Mutating an antibody Fv against an actinomycete metal-sensitive transcriptional regulator

The starting design was an antibody Fv set against a largely helical surface of a metal-sensitive transcriptional regulator from Actinomycetes. All structures and binding outcomes here were predicted computationally, and none was measured.

Target: MPEKKRYLARLKRIEGQVRGVHRMVDEDEYCIDVLTQITAVQSALKGVALALLDDHMQHCVLHAAQQGGDEAVEKLDEVSAAVARLVK

Starting Fv: VH: QVQLQESGPGLVKPSETLSLTCTVSGGSSSIYVYEWGWIRQPPGKGLEWIGSILFDGTTYYNPSLKSRVTISVDTSKNQFSLKMNSMTAADTAVYYCARLGNLISAVTPEGAYYAFDYWGQGTLVTVSS VL: QSALTQPPSVSGAPGQRVAISCTGSSANFGPGLGIHWYQQLPRTAPKLLIYGNSNRPSGVPDRFSGSQSGTSASLVITGLQPEDEADYFCQSEDDDDLAEVFGTGTKVTVL

A model of the two together, with the target as the first chain:
């Protein structure tokens, strides 16, 4: 996993932000401020998800598509399903 | 709205420890969510990141400074602090505290970026005998 | 980790276009990373000017723009004004060290 260190670092920051939001709710912070921070967490998670998908496409799906046949179709179907889940 | 203010001595003797505190005011939720950093700038030179801290005590340090730097946070006072051991003349600089904000992109709505969006005014620390 | 490399200075006449480069390694330019730019007016703290390669915070004029390609980023100032005379720093993460890295800085002189 050549990019593993980067993903873990970004996830660590997101983890910290979620703990911060938990603290905000526990201390009865203003609801709109809490929602703003939840939105920032969602955007950060989407960024990680898209980076992971990009890496998957560069390594696994491209090689399978160059091979052709049933394996290529199966891998492309997996990517399509994953994209559908992300955009919903 | 968010304001950061550095405080501490302006003069430190060689080999002694620098101790600075940054007080965060405005935006009552800011200390819990954001990462907080220390950056320095020698006179006439560029910016150097020293380190950062999350409110849970997780720290990140510039590898070149890590052996002599400690950053801490006191959430009850909305403060975070810098200690730097073994000061030398080369450590003479303006020291800034800053917030590392999680900034949402209007251009790429699926992404967010971490950048220093609020800075203190800076405090000059001179290392001299 | 080494600082991001910037030219030491650039200059232009009022109304002209100037560009400042910021060059690093793949550790500074991976997916999900962004290049940020700071303006430092004389005797003041740095101010965030551009984040995530091309986003302008509220209050930053649209004559400032940023872009990124490969292991290089660029800040462009169009319609150069006397008040743009300042030091400009790029900044990014270094994924290998989990560190924040600033560029070497560029002095913009308005002729």
């Amino acid at each position: 996993m050549p990019e593993k260190k980067r993903y873990l670092a970004r996830l660590k920051r997101i983890e910290g932000q979620v703990r911060g939001v938990h603290r905000m709710v526990d201390e009865d912070e203003y609801c709109i401020d809490v929602l703003t921070q939840i939105t920032a967490v969602q955007s950060a998670l989407k960024g990680v998800a898209l980076a992971l998908l990009d890496d998957h496409m560069q390594h696994c799906v491209l090689h399978a598509a160059q091979q052709g046949g049933d394996e290529a179709v199966e891998k492309l179907d997996e990517v399509s399903a994953a994209v559908a889940r992300l955009v919903k | 709205q968010v304001q950061l203010q550095e405080s501490g001595p302006g003069l430190v003797k060689p080999s002694e420890t620098l101790s600075l505190t940054c007080t965060v005011s405005g935006g009552s939720s800011s200390i819990y969510v954001y990462e907080w950093g220390w950056i320095r700038q020698p006179p006439g030179k560029g910016l150097e990141w020293i380190g950062s801290i999350l409110f849970d005590g997780t720290t990140y340090y510039n590898p070149s400074l890590k052996s002599r730097v400690t950053i801490s946070v006191d959430t009850s006072k909305n403060q975070f602090s810098l200690k730097m051991n073994s000061m030398t003349a080369a450590d003479t600089a303006v020291y800034y505290c800053a917030r590392l904000g999680n900034l949402i992109s209007a251009v790429t709505p699926e992404g967010a970026y971490y950048a220093f969006d609020y800075w203190g005014q800076g405090t000059l620390v001179t290392v001299s005998s | 980790q080494s600082a991001l490399t910037q030219p030491p200075s650039v200059s232009g006449a009022p109304g002209q276009r100037v560009a400042i480069s910021c060059t690093g390694s793949s550790a500074n330019f991976g997916p999900g990373l962004g290049i940020h730019w700071y303006q430092q007016l004389p005797r003041t703290a740095p101010k965030l000017l551009i984040y995530g390669n091309s986003n302008r915070p509220s209050g930053v004029p649209d004559r400032f723009s940023g872009s990124q390609s490969g292991t290089s980023a660029s800040l462009v100032i169009t319609g150069l004004q006397p008040e743009d005379e300042a030091d400009y720093f790029c900044q990014s993460e270094d994924d290998d060290d989990l560190a924040e890295v600033f560029g070497t800085g560029t002095k913009v002189t308005v002729l």

Numbering is sequential along each chain. Binder residues are marked VH or VL, and unmarked residues belong to the target.

Acidic side chains met the target's arginines: VH Glu35, VL Glu93 and VL Glu100 paired with Arg13, VL Glu93 also with Arg10, VL Asp95 with Arg6, and VH Asp56 with Arg19. CDR-H1 and CDR-H2 covered the area around Gly20, CDR-H3 ran from Gln17 across Ala40 to Ser43, and CDR-L1 reached Ala51. This design was the first baseline.

VL D96V, in CDR-L3, ranked about level with the baseline. Neither aspartate nor valine made a lasting contact with the target, which probably made the lost charge unimportant. The mutation was not kept.

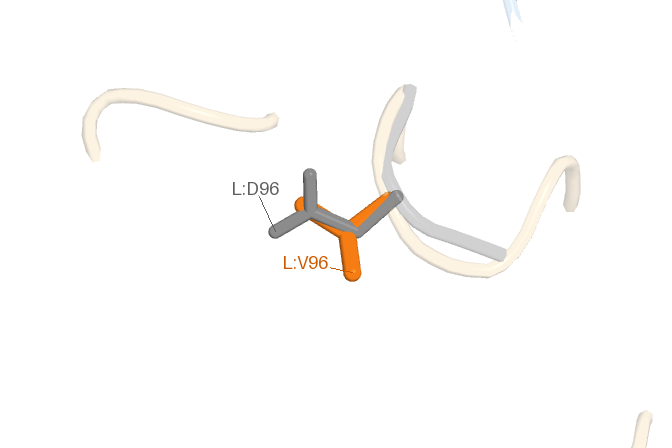
VL D96V, with the old binder overlaid on the new pose and no target residue near enough to draw; close-ups show old side chains in gray, new ones in orange and target residues in blue. In every panel, a dashed line is a polar contact in that particular model; some don't hold up in repeat predictions, and the text doesn't count them.

VH V33A with VH I104P also left the ranking essentially unchanged. In CDR-H1, VH Val33 had rested against Gly20, Met24 and Gln37. Alanine kept only Gln37, while neighboring VH Tyr32 picked up the other two. In CDR-H3, proline gave up the isoleucine's packing against Thr39 and Ala40. The separate effects could not be resolved, and the baseline stayed.

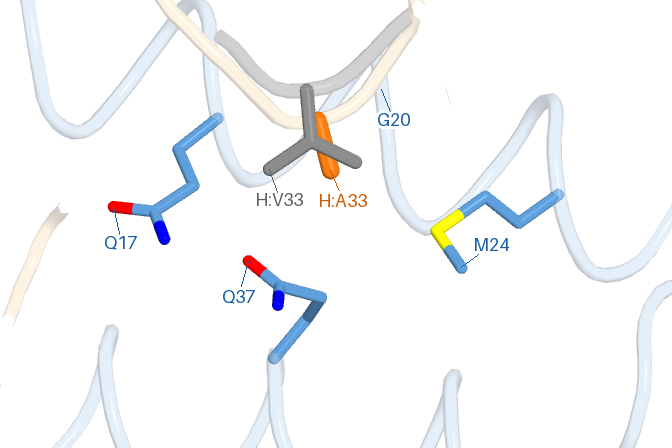
VH V33A with target Gln17, Gly20, Met24 and Gln37.

Pairing VH V33A with VL L98V was predicted to stabilize the complex. Again VH Tyr32 took over Gly20 and Met24, and this time VH Ser30 gained a hydrogen bond to Glu29. In CDR-L3, the shorter valine kept the leucine's contact with Ala9 but no longer reached Lys5. Smaller side chains may have let the loops settle against the helices, though neither mutation was tested alone. Both entered the baseline.

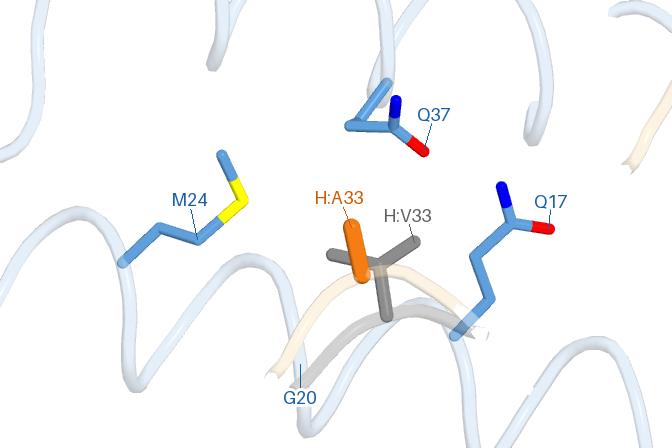
VH V33A beside target Gln17, Gly20, Met24 and Gln37.

The mutant carrying VH Y32G and VL L33R ranked lower. The tyrosine had spread across Gly20, Arg23, Met24, Glu27 and Glu29, whereas glycine only grazed the first two. In CDR-L1, arginine kept the leucine's contact with Arg6 but brought two positive charges together. Lost packing, repulsion or both could have been responsible, and the pair was dropped.

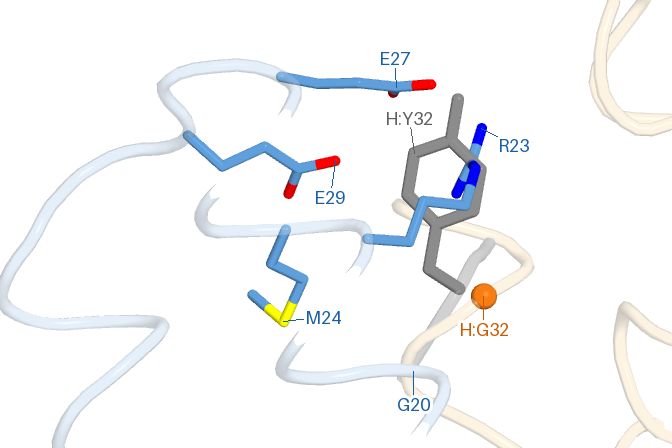
VH Y32G with target Gly20, Arg23, Met24, Glu27 and Glu29.

VH F55H, in CDR-H2, was predicted to destabilize the complex. Phenylalanine had lain over Arg19, Gly20 and Arg23, while histidine touched Gly16 and Arg19, and VH Tyr32 lost Met24 and Glu29. Glycine leaves a flat patch on a helix, and flanking arginines offer hydrocarbon stems, so this site probably suited a nonpolar ring better. Phenylalanine stayed.

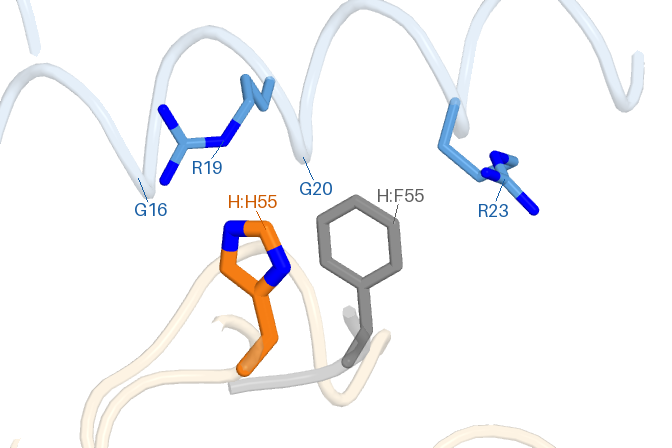
VH F55H with target Gly16, Arg19, Gly20 and Arg23.

With VL P31I, in CDR-L1, the design ranked higher. Proline had touched only Ala51, and isoleucine extended to Asp54 as well. Elsewhere VL Asp97 gained a salt bridge with Lys12 and VL Val98 met Arg13, while a backbone hydrogen bond between VL Asp96 and Lys5 disappeared. A branched side chain may have fitted the helix surface better, or removing proline may have freed the loop. This mutant became the baseline.

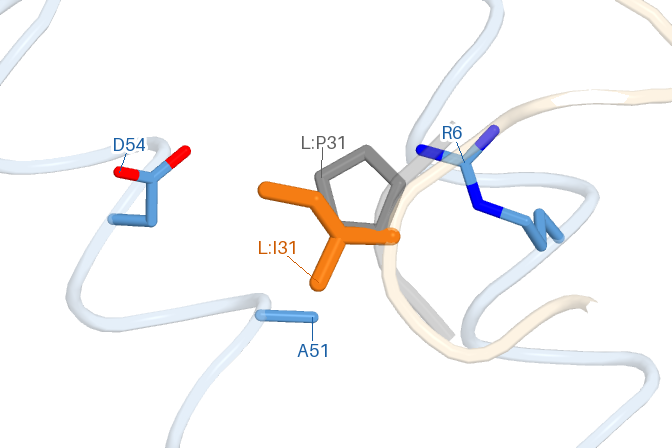
VL P31I with target Arg6, Ala51 and Asp54.

VH T108S made no appreciable difference to the ranking. Although the position lay in CDR-H3, neither residue contacted the target consistently, so removing a methyl group had little to disturb. Threonine was retained.

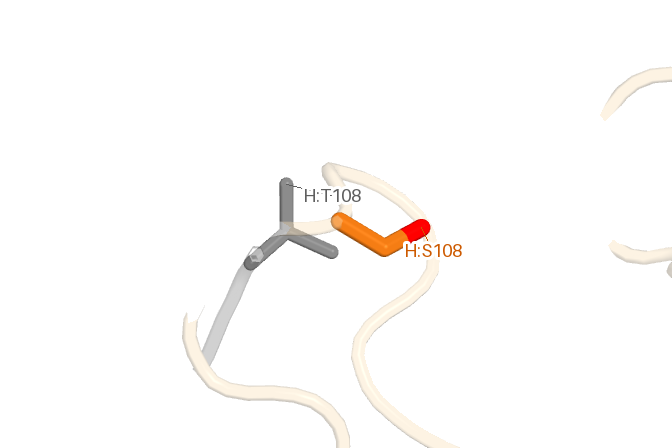
VH T108S, with no target residue near enough to draw.

VH D56Y, in CDR-H2, ranked below the baseline. Tyrosine could lean against Arg19 but could not replace the aspartate's salt bridge to it. Contacts from VH Ala33 to Met24 and from VL Asp97 to Lys12 also vanished. Charge pairing seemed more useful here than added bulk, and aspartate stayed.

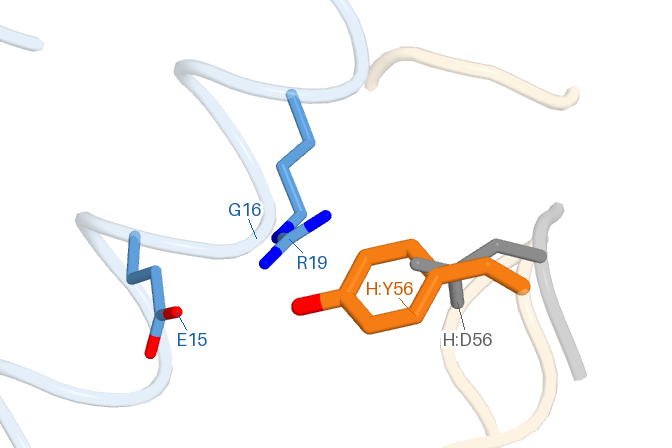
VH D56Y with target Glu15, Gly16 and Arg19.

For VL I31T, the ranking held roughly steady. Threonine kept Ala51 and let go of Asp54, which suggested that reaching Asp54 was not essential. Both threonine and isoleucine branch at the beta carbon, and that shared shape may have been what counted. The baseline kept isoleucine.

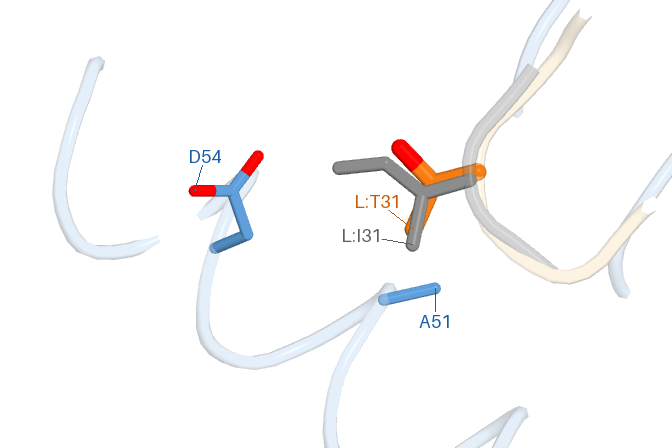
VL I31T with target Ala51 and Asp54.

VL E93T, in CDR-L3, was predicted to stabilize the complex. Glutamate had formed salt bridges with Arg10 and Arg13, and threonine merely brushed Arg13. However, VL Ile31 gained a backbone hydrogen bond to Arg10, VH Glu110 met Leu50, and VH Gly111 bonded backbone to backbone with Ser43. A few packing contacts were lost, including VH Tyr114 on Arg10. Since VH Glu35 and VL Glu100 already served Arg13, a third carboxylate may have crowded the site, and removing it perhaps let the loops reseat. The mutation was carried forward.

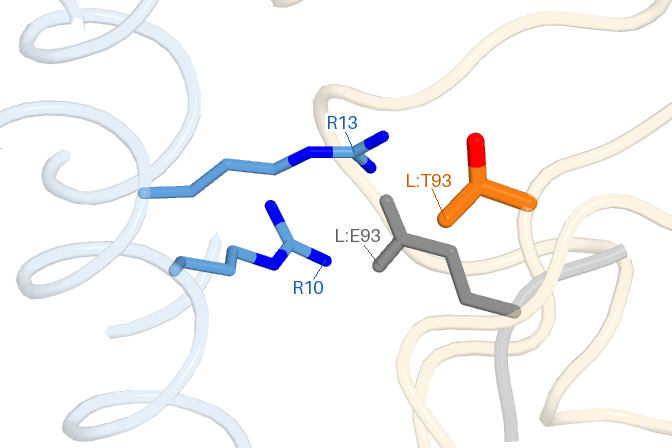
VL E93T with target Arg10 and Arg13.

VH G111R, in CDR-H3, ranked far lower. The glycine's backbone hydrogen bonds to Ser43 gave way to a glancing contact, and VH Asn102 lost its bond to the Ala40 backbone. Such a close approach to the helix probably left no room for a long side chain. Glycine stayed.

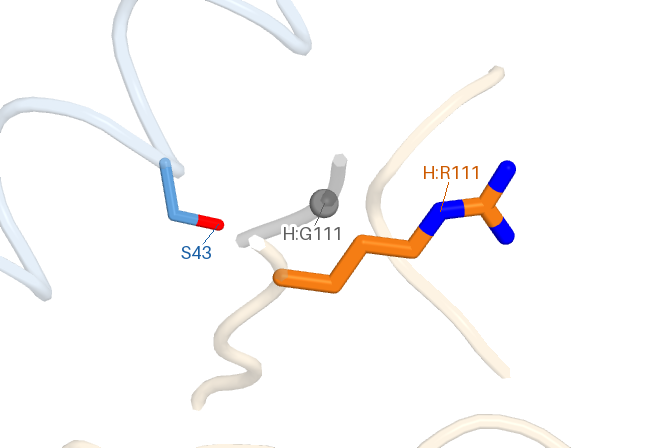
VH G111R and target Ser43, with the old binder overlaid on the new pose.

VH F55Y was predicted to destabilize the complex severely. Tyrosine preserved the packing on Arg19, Gly20 and Arg23 and even added a hydrogen bond to the Arg19 backbone. VH Ala33 lost Met24 and VL Val98 lost Arg13, but the contacts did not account for so large a drop. As with histidine, a polar group on this ring seemed poorly tolerated, and the mutant was set aside.

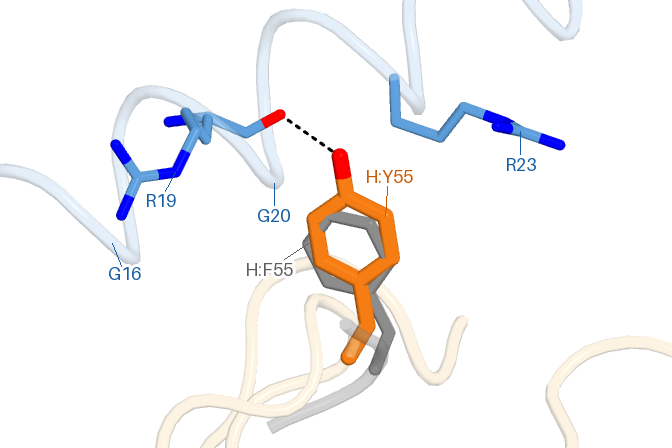
VH F55Y with target Gly16, Arg19, Gly20 and Arg23.

Together, VH E35Y and VH N102H ranked lower. In CDR-H1, tyrosine exchanged the salt bridge with Arg13 for packing and a hydrogen bond to its backbone. In CDR-H3, histidine kept the asparagine's bond to Gln17 and added one to Gln37, but lost the bond to the Ala40 backbone. The new contacts apparently did not compensate, though the cost could not be assigned to either mutation. Neither was kept.

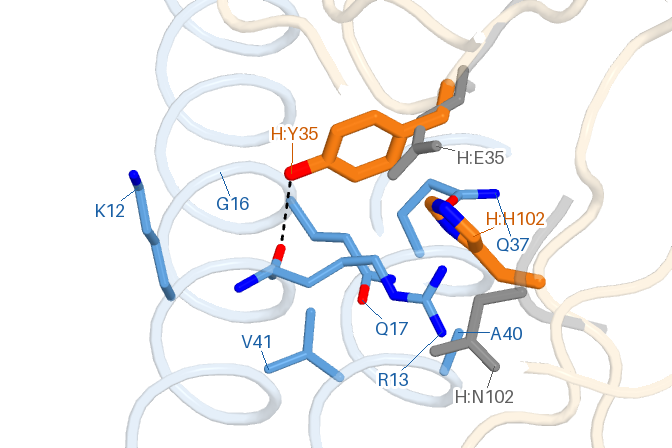
VH E35Y and VH N102H with nearby target residues, including Arg13, Gln17, Gln37 and Ala40.

VL I31A was predicted to destabilize the complex. Isoleucine in this baseline packed against Leu50, Ala51 and Asp54 and made a backbone hydrogen bond to Arg10, whereas alanine only skimmed Arg6. VH Pro109 and VH Gly111 also lost backbone bonds to Ser43. Given the earlier tolerance of threonine, a lone methyl group was probably too small to anchor the loop. Isoleucine remained.

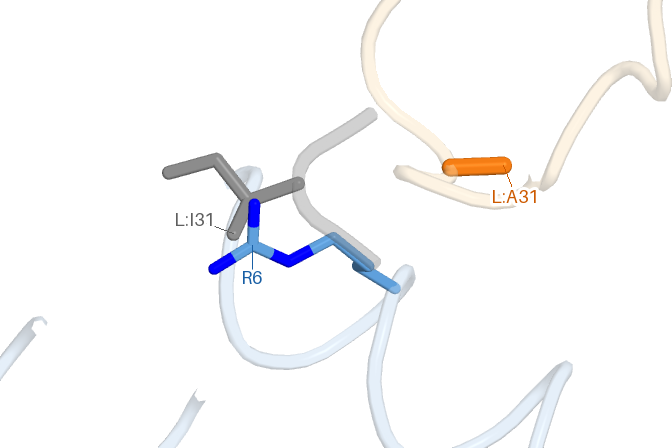
VL I31A and target Arg6, with the old binder overlaid on the new pose.

VL G32W, in CDR-L1, ranked beneath the baseline. Glycine had hardly reached Arg10 and Gly47, while tryptophan contacted Arg6, Tyr7, Arg10, Val48 and Ala51. Yet hydrogen bonds were lost from VL Ile31 to Arg10, VH Gly111 to Ser43 and VH Asn102 to Ala40. The bulky ring may have gained its contacts by displacing the surrounding loops, and it was not adopted.

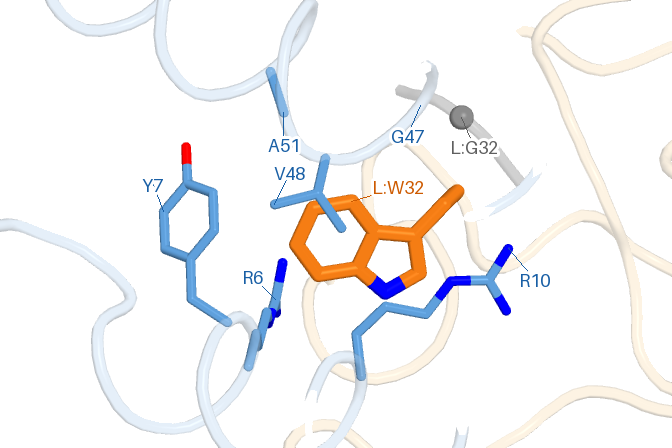
VL G32W with target Arg6, Tyr7, Arg10, Gly47, Val48 and Ala51.

The best design overall carried VH V33A with VL P31I, E93T and L98V. It ranked far higher than the starting design, with moderate confidence in its predicted interface.

Final Fv: VH: QVQLQESGPGLVKPSETLSLTCTVSGGSSSIYAYEWGWIRQPPGKGLEWIGSILFDGTTYYNPSLKSRVTISVDTSKNQFSLKMNSMTAADTAVYYCARLGNLISAVTPEGAYYAFDYWGQGTLVTVSS VL: QSALTQPPSVSGAPGQRVAISCTGSSANFGIGLGIHWYQQLPRTAPKLLIYGNSNRPSGVPDRFSGSQSGTSASLVITGLQPEDEADYFCQSTDDDDVAEVFGTGTKVTVL

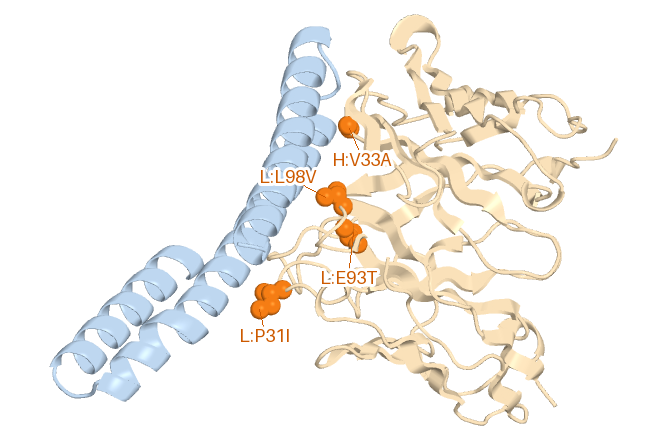
The whole final complex, with the target in pale blue, the binder in pale orange and side chains that differ from the start as orange spheres.

For this target, the predictions favored a nonpolar ring at VH 55 over Arg19, Gly20 and Arg23, an acid at VH 56 facing Arg19, and a beta-branched residue at VL 31 against Ala51. They favored glycine at VH 111, where the backbone met Ser43, and at VL 32. Around Arg13, threonine was preferred to glutamate at VL 93, with VH Glu35 and VL Glu100 supplying the charge. Paired mutations gave weaker support for keeping VH Tyr32, VH Glu35 and VH Asn102, and for small side chains at VH 33 and VL 98.

The predictions disfavored polar rings at VH 55, bulky replacements for those two glycines, alanine at VL 31 and, less certainly, a positive charge beside Arg6. Extra contacts or salt bridges did not by themselves mean a higher rank, and preserving close backbone contact with the target's helices appeared to matter more.